The target is an ArsR family transcriptional regulator from Paenibacillus, and its sequence, possibly one domain of the protein, reads: MERTMEEVCEDTCTGTELAADDWNGTRIDEQTAIDLAELFKALGDPTRMKLIYALLDRELCVHDLCVILNMTQSAVSHQLRYLRNVRIVKRRKTGKTVYYSLDDTHVKEIVLLTIQHLAHG
The binder we start from, a 90-residue miniprotein, reads: PPLPPRLREILLDFFRAQARESEDPAEAALFGRLYEAFRAGSEEGARVLAEYNIDAEFFFADFNADDPADVKDALEMLASILLQELRARQ

Modelled complex:
């Protein structure tokens, strides 16, 4: 869409009419918005943030996380199953022990950048 | 509330297999005990899990028996925790 002005604009602000193509560039599709919301919902809990932080550069089992975070097995297990279901953590079995780590580097980068932001802000 | 019958069936098969596959007699005995407890009933099985600091209702709260990946992950996590608790008590 085109803003039409004859000689001098008398309005202080009437908004901007956007062409259909501009809407594609300013819009997010529904599924992407849902996926983003789920990710930040998972990160928006202090207990889960402590667990994620422990896994930033480490592969840990449930027992290790219980000791490090002073949490019960039931609490750690519940959080790990949630985080795996939303693909924030992954698991690897070695012998009879299951170890957990962050699924990819993007969550790690988001957490570290946010910590930097909070330290400067 | 009692564990779903589908979950009980999955746990029975799993504990029987673990008891057969374990080379360590203490591990085999633990899984055998869990098998017999869950065979007697889900409440008895849950009581044995509680002895190993596992709240069965909480541990399985969002369990999806129709998702093979969730089944595998939950069972392997359960076994890992049980064996770590067993070793800590030896």
């Amino acid at each position: 869409m085109e803003r039409t002005m004859e000689e001098v604009c008398e309005d202080t602000c009437t908004g901007t009419e956007l062409a259909a193509d501009d809407w594609n560039g300013t819009r997010i599709d529904e599924q992407t918005a849902i996926d983003l919301a789920e990710l930040f919902k998972a990160l928006g809990d202090p207990t889960r943030m402590k667990l994620i932080y422990a896994l930033l550069d480490r592969e840990l089992c449930v027992h290790d996380l219980c000791v490090i975070l002073n949490m019960t097995q039931s609490a750690v297990s519940h959080q790990l199953r949630y985080l795996r279901n939303v693909r924030i953590v992954k698991r690897r079995k070695t012998g009879k022990t299951v170890y957990y780590s962050l699924d990819d580097t993007h969550v790690k980068e988001i957490v570290l950048l946010t910590i930097q932001h909070l330290a400067h802000g | 509330p009692p564990l779903p019958p589908r979950l009980r069936e999955i746990l029975l098969d799993f504990f029987r297999a673990q008891a057969r596959e374990s080379e360590d007699p203490a591990e085999a005995a633990l899984f055998g005990r869990l098998y017999e407890a869950f065979r007697a009933g889900s409440e008895e099985g849950a009581r044995v899990l509680a002895e190993y600091n596992i709240d069965a209702e909480f541990f399985f709260a969002d369990f999806n028996a129709d998702d093979p990946a969730d089944v595998k992950d939950a069972l392997e996590m359960l076994a890992s925790i049980l064996l770590q608790e067993l070793r800590a008590r030896q």
Every structure here is modelled, and every call on binding is a prediction drawn from how good the modelled interface looks; nothing has been measured.

Trial 1 makes three changes to the template, our running best: leucine in place of Glu27, tyrosine in place of Phe63 and glutamine in place of Met77. Glu27, in the binder's second helix, forms a salt bridge with the target's Lys96. Phe63, in a loop, only grazes the target's Arg81. Met77, in the fifth helix, lies against the target's Ser77, Arg81 and Tyr100. For this trio, binding to the target is predicted to be lower, so the template stays. The model gives no reliable placement for the new side chains. A likely factor is charge: leucine cannot pair with Lys96.

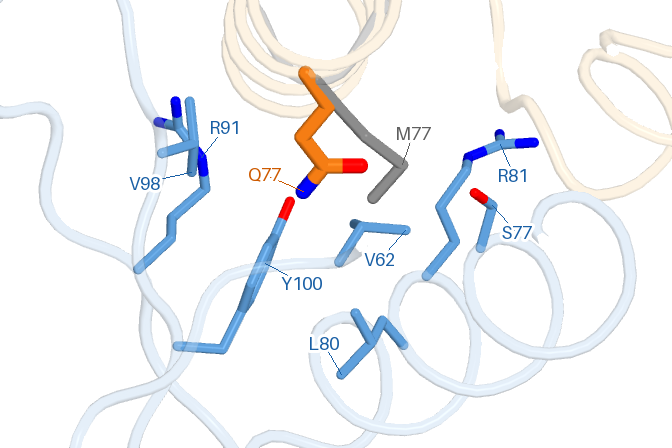
Glutamine in place of Met77, laid onto the earlier design's pose, near target residues Ser77, Arg81 and Tyr100; old side chain gray, new one orange, target residues blue. Here and below, any dashes link polar atoms that lie close in one sampled model; the text goes by what most predictions agree on, which may be fewer bonds.

Trial 2 puts methionine in place of Phe63 and arginine in place of Glu76. Phe63 is the loop residue that grazes Arg81. Glu76, in helix 5, rests on the target's Arg91 and Lys93 and forms salt bridges with both. For the binder in complex with the target, the double variant is predicted to be an affinity-reducing change, and the template stays. We get no trustworthy view of the new contacts. The probable reason is charge reversal: arginine brings a positive group to two positive target residues.

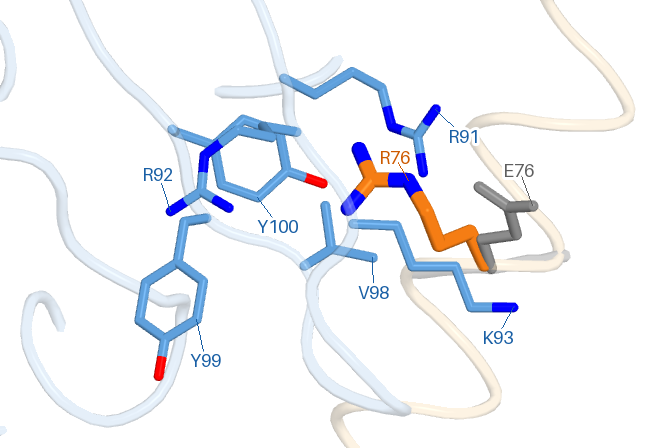
Arginine in place of Glu76, laid onto the earlier design's pose, with target residues Arg91, Lys93 and Val98 among those drawn.

Trial 3 combines glycine in place of Phe58, glutamate in place of Asp73 and leucine in place of Ile81. Phe58, in helix 4, leans on the target's Ser74 and His78. Asp73, in helix 5, forms salt bridges with Arg84 and Arg91. Ile81, further along that helix, sits against Val62 and Gln73. Here is the call for the trio: predicted binding is down, and the template stays. The new interface is not clearly resolved. Glycine has no side chain to replace phenylalanine's contacts, which may be part of it, but the three effects cannot be separated.

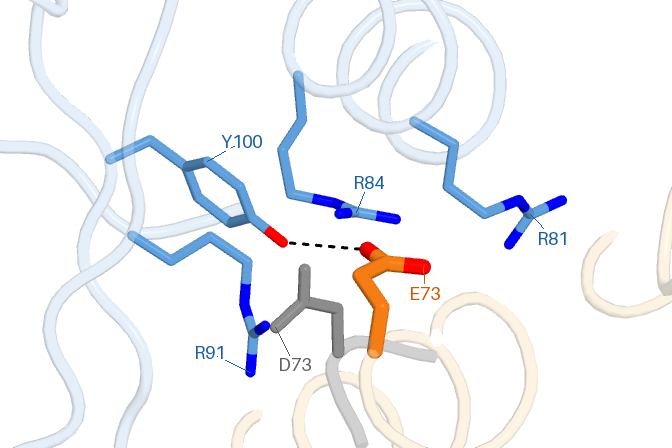
Glutamate in place of Asp73, with target residues Arg81, Arg84, Arg91 and Tyr100.

Trial 4 tests leucine in place of Met77 and glutamate in place of Arg87. Met77 touches the target's Ser77, Arg81 and Tyr100; Arg87, near the end of helix 5, only brushes Thr97. The interaction between the target and this variant is predicted to be essentially unaffected, so the template is kept. Leu77 still meets Ser77 and Arg81 but loses Tyr100, and Glu87 makes no lasting contact. Nearby, the binder's Ser80 gains a hydrogen bond to the backbone of Lys96, while Glu76 lets go of Lys93. Leucine is nonpolar like methionine, which probably explains why much of the contact survives.

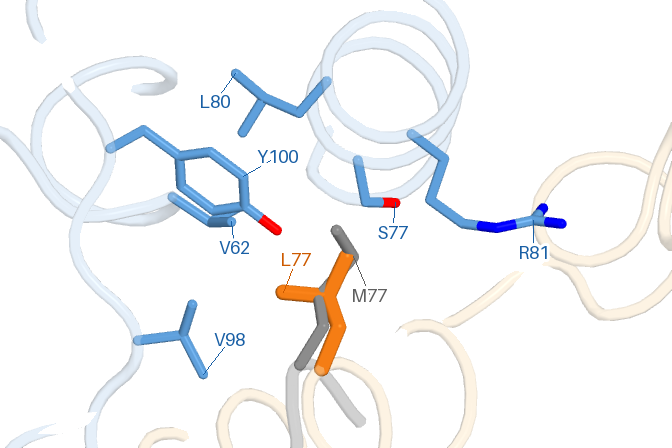
Leucine in place of Met77, with target residues Ser77, Arg81 and Tyr100 among those drawn.

Trial 5 places glutamine at Glu27 and glutamate at Asp62. Glu27 holds its salt bridge with the target's Lys96; Asp62, in a loop, lightly touches His78 and Arg81. For this pair, binding to the target is predicted to be lower, and the template stays. The new contacts can't be read with confidence. Glutamine is close to glutamate in size but carries no charge, so a lost salt bridge is a plausible cause.

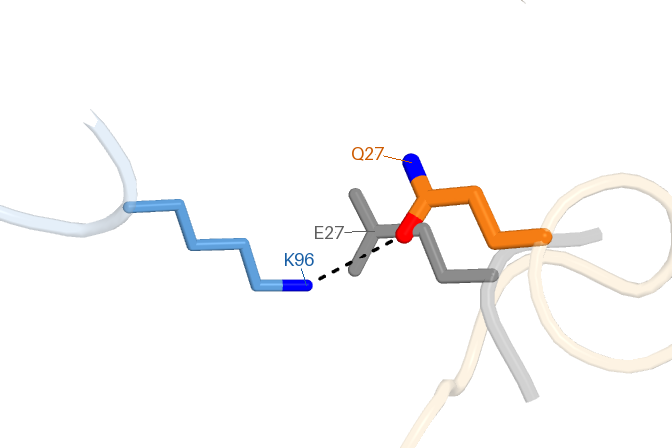
Glutamine in place of Glu27, with target residue Lys96.

Trial 6 returns to Glu27, now with alanine in its place, and adds histidine in place of Gln84. Glu27 pairs with Lys96, and Gln84, in helix 5, rests on the target's His63. For the binder in complex with the target, the pair is predicted to be an affinity-reducing change. The template is unchanged, and the model doesn't settle where the new side chains go. Alanine is short and uncharged, so it cannot replace the salt bridge; what His84 does on its own remains open.

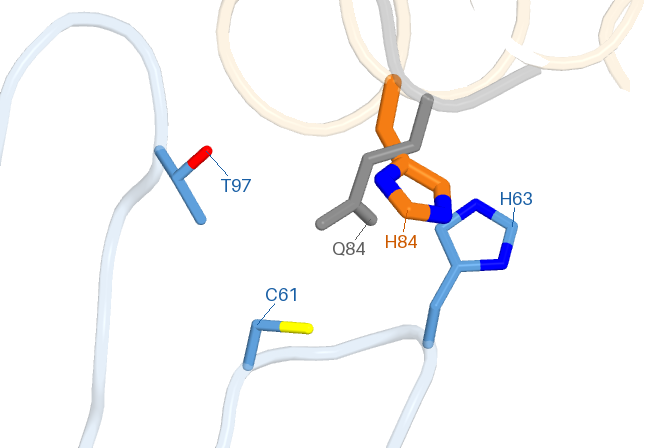
Histidine in place of Gln84, with target residues Cys61, His63 and Thr97.

Trial 7 has glutamine in place of Glu27 and leucine in place of Glu76. Between them, the two glutamates form salt bridges with Lys96, Arg91 and Lys93 on the target. Here is the call for the pair: predicted binding is down, and we keep the template. No dependable contacts emerge for the replacements. Both changes remove a negative charge facing positive residues, which likely matters.

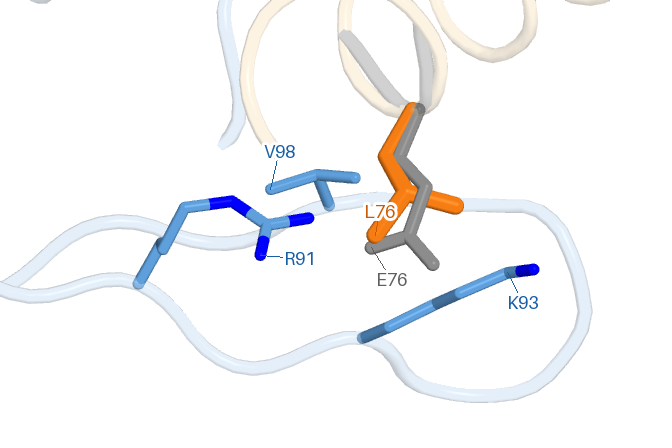
Leucine in place of Glu76, laid onto the earlier design's pose, with target residues Arg91, Lys93 and Val98.

Trial 8 pairs leucine in place of Asp55 with leucine in place of Glu76. Asp55 sits in a loop, where its backbone, not its side chain, hydrogen-bonds to the target's Ser74. Glu76 has its salt bridges with Arg91 and Lys93. The interaction between the target and this double variant is predicted to suffer, so the template stays. The new contacts are uncertain. Losing the charge at 76 is again a reasonable suspect; the contacts don't tell us what the change at 55 contributes.

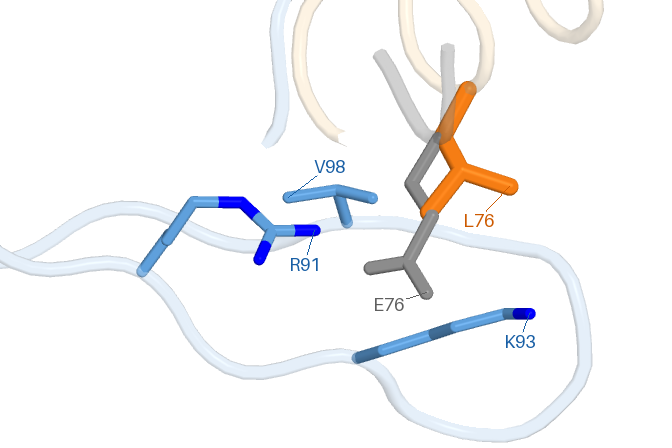
The Glu76 to leucine change from this pair, laid onto the earlier design's pose, beside target residues Arg91, Lys93 and Val98.

Trial 9 puts isoleucine in place of Phe63 and proline in place of Asp73. Phe63 grazes Arg81 from its loop, while Asp73 forms salt bridges with the target's Arg84 and Arg91. For this pair, binding to the target is predicted to be lower, and the template holds. The modelled placement is too unsure to interpret in detail. Proline has no charge to offer the two arginines, so the loss of those salt bridges probably counts.

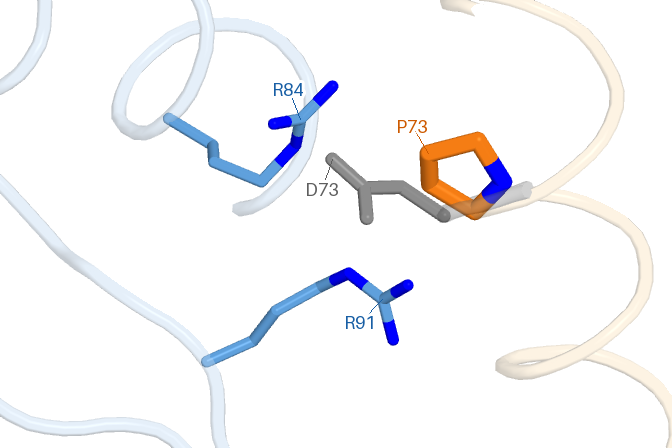
Proline in place of Asp73, with target residues Arg84 and Arg91.

Trial 10 brings glutamine in place of Ser22, glutamine in place of Phe60 and phenylalanine in place of Met77. Ser22, in a loop, and Phe60, in helix 4, make only marginal contact, with the target's Lys96 and Arg81 respectively. Met77 lies against Ser77, Arg81 and Tyr100. For the binder in complex with the target, the triple variant is predicted to be an affinity-reducing change, and the template stays. The new poses are not reliable. Phenylalanine is bulkier than methionine and may fit less well, though nothing here isolates it.

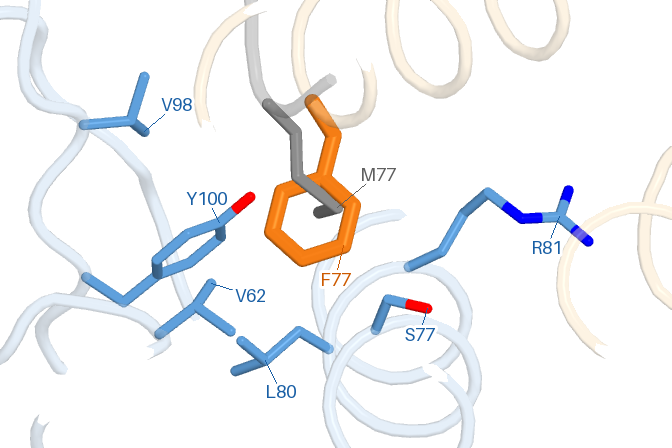
Phenylalanine in place of Met77, with target residues Ser77, Arg81 and Tyr100 among those drawn.

Trial 11 makes three changes in helix 5: glutamate in place of Asp70, aspartate in place of Met77 and leucine in place of Ile81. Asp70 forms a salt bridge with the target's Arg81; Met77 touches Ser77, Arg81 and Tyr100; Ile81 meets Val62 and Gln73. Here is the call for the trio: predicted binding is about flat, so the template remains. Glu70 keeps the salt bridge, and Leu81 keeps both its neighbors. Asp77 swaps its old contacts for a salt bridge with Arg91 and a hydrogen bond to Tyr100. Elsewhere, Phe59 gains Ser74, but Tyr52 loses its backbone hydrogen bond to Gln73, Ser80 leaves Thr97 and Glu85 no longer rests on Gln73. New charge pairing may offset these losses.

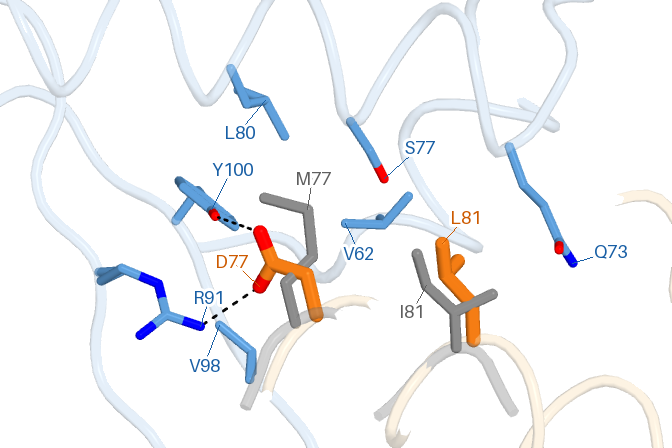
Aspartate in place of Met77 and leucine in place of Ile81, with target residues Val62, Gln73, Arg91 and Tyr100 among those drawn.

Trial 12 tries leucine in place of Ile54, alanine in place of Glu76 and aspartate in place of Ser80. Ile54, in a loop, just reaches the target's Ser74. Glu76 pairs with Arg91 and Lys93. Ser80 sits against Thr97 and Val98, and its side chain hydrogen-bonds to Val98's backbone. The interaction between the target and this variant is predicted to suffer, and the template stays. The replacements have no well-defined contacts. Alanine is too small, and uncharged, to do what Glu76 does, which is one likely contributor.

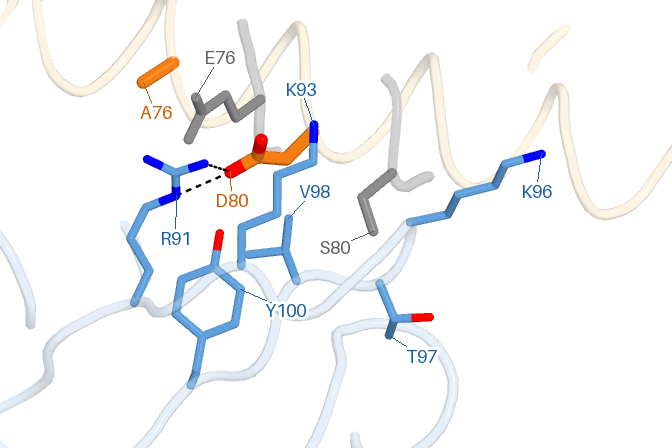
Aspartate in place of Ser80 and alanine in place of Glu76, with target residues Arg91, Lys93, Thr97 and Val98 among those drawn.

Trial 13 sets leucine in place of Glu27 and phenylalanine in place of Lys72. Glu27 has its salt bridge with Lys96. Lys72, in helix 5, sits near the target's Arg91, positive beside positive. For this pair, binding to the target is predicted to be lower, and the template stays. The new contacts are unclear. Removing the like charge at 72 does not rescue the pair, and the missing salt bridge at 27 is a plausible cost.

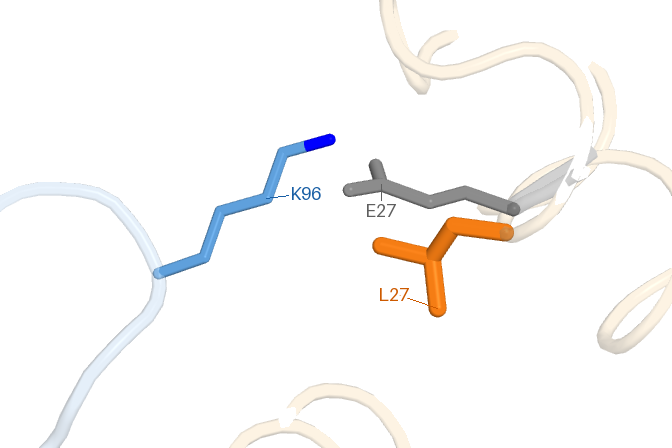
Leucine in place of Glu27, laid onto the earlier design's pose, with target residue Lys96.

Trial 14 changes three helix 5 positions: tryptophan in place of Glu76, tyrosine in place of Leu83 and histidine in place of Gln84. Glu76 pairs with Arg91 and Lys93, Leu83 rests on Lys96, and Gln84 rests on His63. For the binder in complex with the target, the triple variant is predicted to be an affinity-enhancing change, and it becomes the new template. Trp76 gives up the salt bridges but covers Arg91, Lys93 and Val98. Tyr83 stays on Lys96, and His84 adds a hydrogen bond to His63. Glu27 and Asp73 also gain contact with Lys96 and Arg81, while Phe58 loses His78 and Ser80 loses Thr97. Broad aromatic rings can sit well against arginine and lysine side chains, a likely benefit, though the three changes share the credit.

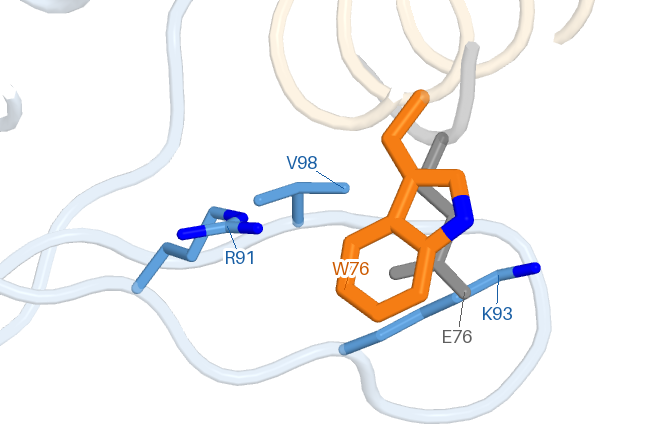
Tryptophan in place of Glu76, with target residues Arg91, Lys93 and Val98.

Trial 15 puts tyrosine in place of Asp70 and glutamine in place of the new Trp76. Asp70 forms a salt bridge with the target's Arg81, and Trp76 covers Arg91, Lys93 and Val98. Here is the call for the pair: predicted binding is far down, so the template stays. No firm contacts can be assigned. Tyrosine lacks the negative charge that faces Arg81, and glutamine lacks tryptophan's aromatic surface; either or both could be responsible.

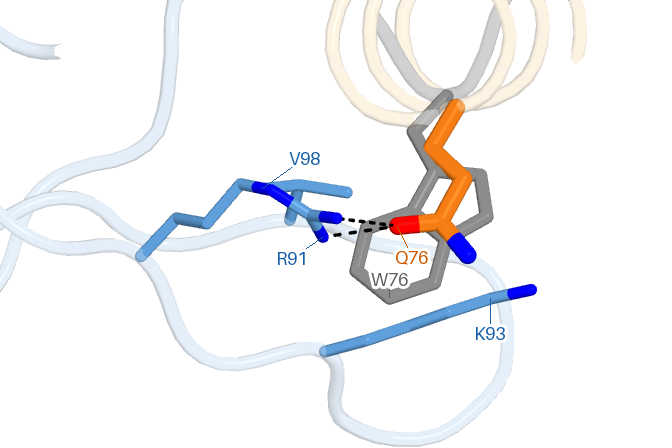
Glutamine in place of Trp76, with target residues Arg91, Lys93 and Val98.

Trial 16 combines leucine in place of Asp55, valine in place of Ala69 and leucine in place of Asp73. Asp55 offers its backbone hydrogen bond to Ser74. Ala69, in helix 5, barely meets Arg84 and Arg91. Asp73 touches Arg81 and forms salt bridges with Arg84 and Arg91. The interaction between the target and this variant is predicted to suffer badly, and the template is retained. The new arrangement is unresolved. Leucine at 73 leaves two arginines without their acidic partner, which probably weighs heavily.

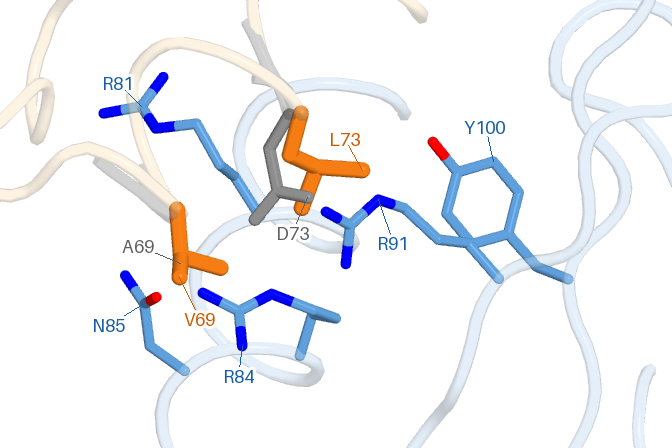
Leucine in place of Asp73 and valine in place of Ala69, laid onto the earlier design's pose, with target residues Arg81, Arg84 and Arg91 among those drawn.

Trial 17 introduces glutamine in place of Ser22 and glutamine in place of Ala79. In the current template, neither Ser22, in its loop, nor Ala79, in helix 5, has a steady contact with the target. For this pair, binding to the target is predicted to be higher, and the variant becomes the template. Gln22 hydrogen-bonds to Lys96 and Gln79 to Lys93, while His84 trades His63 for a hydrogen bond to Thr97. Longer polar side chains can reach partners that serine and alanine did not, which likely helps; the two can't be ranked.

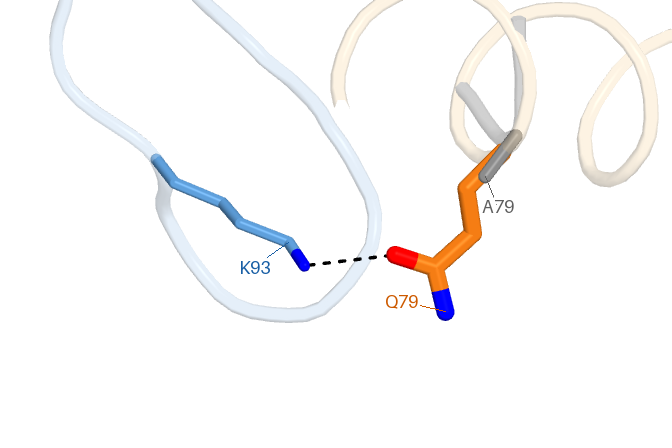
Glutamine in place of Ala79, with target residue Lys93.

Trial 18 places glutamate in place of Phe58 and valine in place of Ile81. Phe58, in helix 4, now lies against the target's Ser74 and Ala75; Ile81 sits on Val62 and Gln73. For the binder in complex with the target, the double variant is predicted to be a strongly affinity-enhancing change, and it becomes the template. Glu58 keeps Ser74 and Ala75 and adds a hydrogen bond to Thr72. Val81 keeps both its contacts, and Glu85 regains Gln73. A polar side chain probably suits the serine and threonine here better than phenylalanine, but the valine may contribute too.

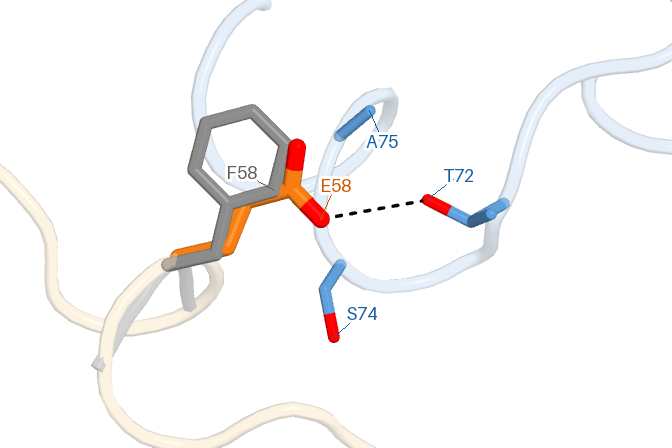
Glutamate in place of Phe58, with target residues Thr72, Ser74 and Ala75.

That variant is the best design overall, with predicted binding far stronger than the starting binder's. Its sequence reads: PPLPPRLREILLDFFRAQAREQEDPAEAALFGRLYEAFRAGSEEGARVLAEYNIDAEEFFADFNADDPADVKDALWMLQSVLYHELRARQ

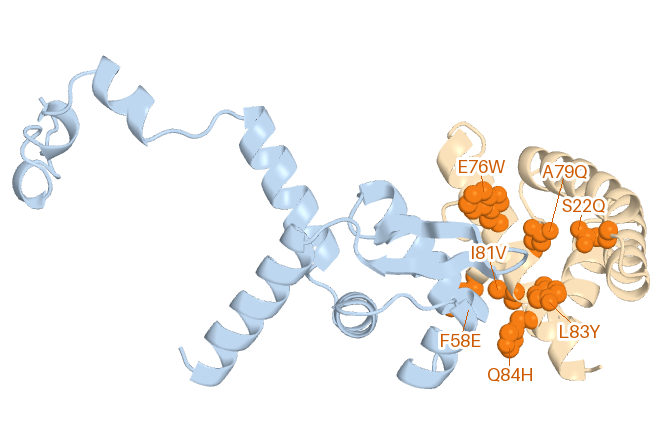
The whole final complex, target pale blue and binder pale orange, with the side chains that differ from the start shown as orange spheres.

So what does this target want from a binder? Above all, the predictions favor an answer to its positive charge. Arg81, Arg84, Arg91, Lys93 and Lys96 line much of the site. Keep acids at 27, 70 and 73. Every set that removes the charge at 27 or 73 is predicted to bind worse, and so is the one that removes it at 70, though other changes always come along. Glutamate at 70 is tolerated within a level trio; at 73 it appears only in a losing one, so aspartate is the safer choice.

At 76, favor tryptophan across Arg91, Lys93 and Val98. Glutamate serves in the starting design, but arginine, leucine, alanine and glutamine all appear in losing sets. Tyrosine at 83 and histidine at 84 arrive with the tryptophan, so their own value is unproven; histidine at 84 also appears in a losing pair.

Around the edges, favor side chains that can hydrogen-bond: glutamine at 22 for Lys96, glutamine at 79 for Lys93, and glutamate at 58 for Thr72. Glutamine at 22 also sits in one losing trio, so it is no guarantee. Keep serine at 80, where its side chain bonds to Val98's backbone.

At 81, a midsized nonpolar residue suits Val62, with valine in the best design. Position 77 resists a simple rule: methionine stays, leucine and aspartate appear in level sets, and glutamine and phenylalanine in losing ones. Leave Asp55 and Phe63 alone too, since every set that changes them is predicted to do worse, even if their contacts don't explain why.

What to avoid, then, is positive charge facing the arginines and lysines, and uncharged replacements for the acids that pair with them.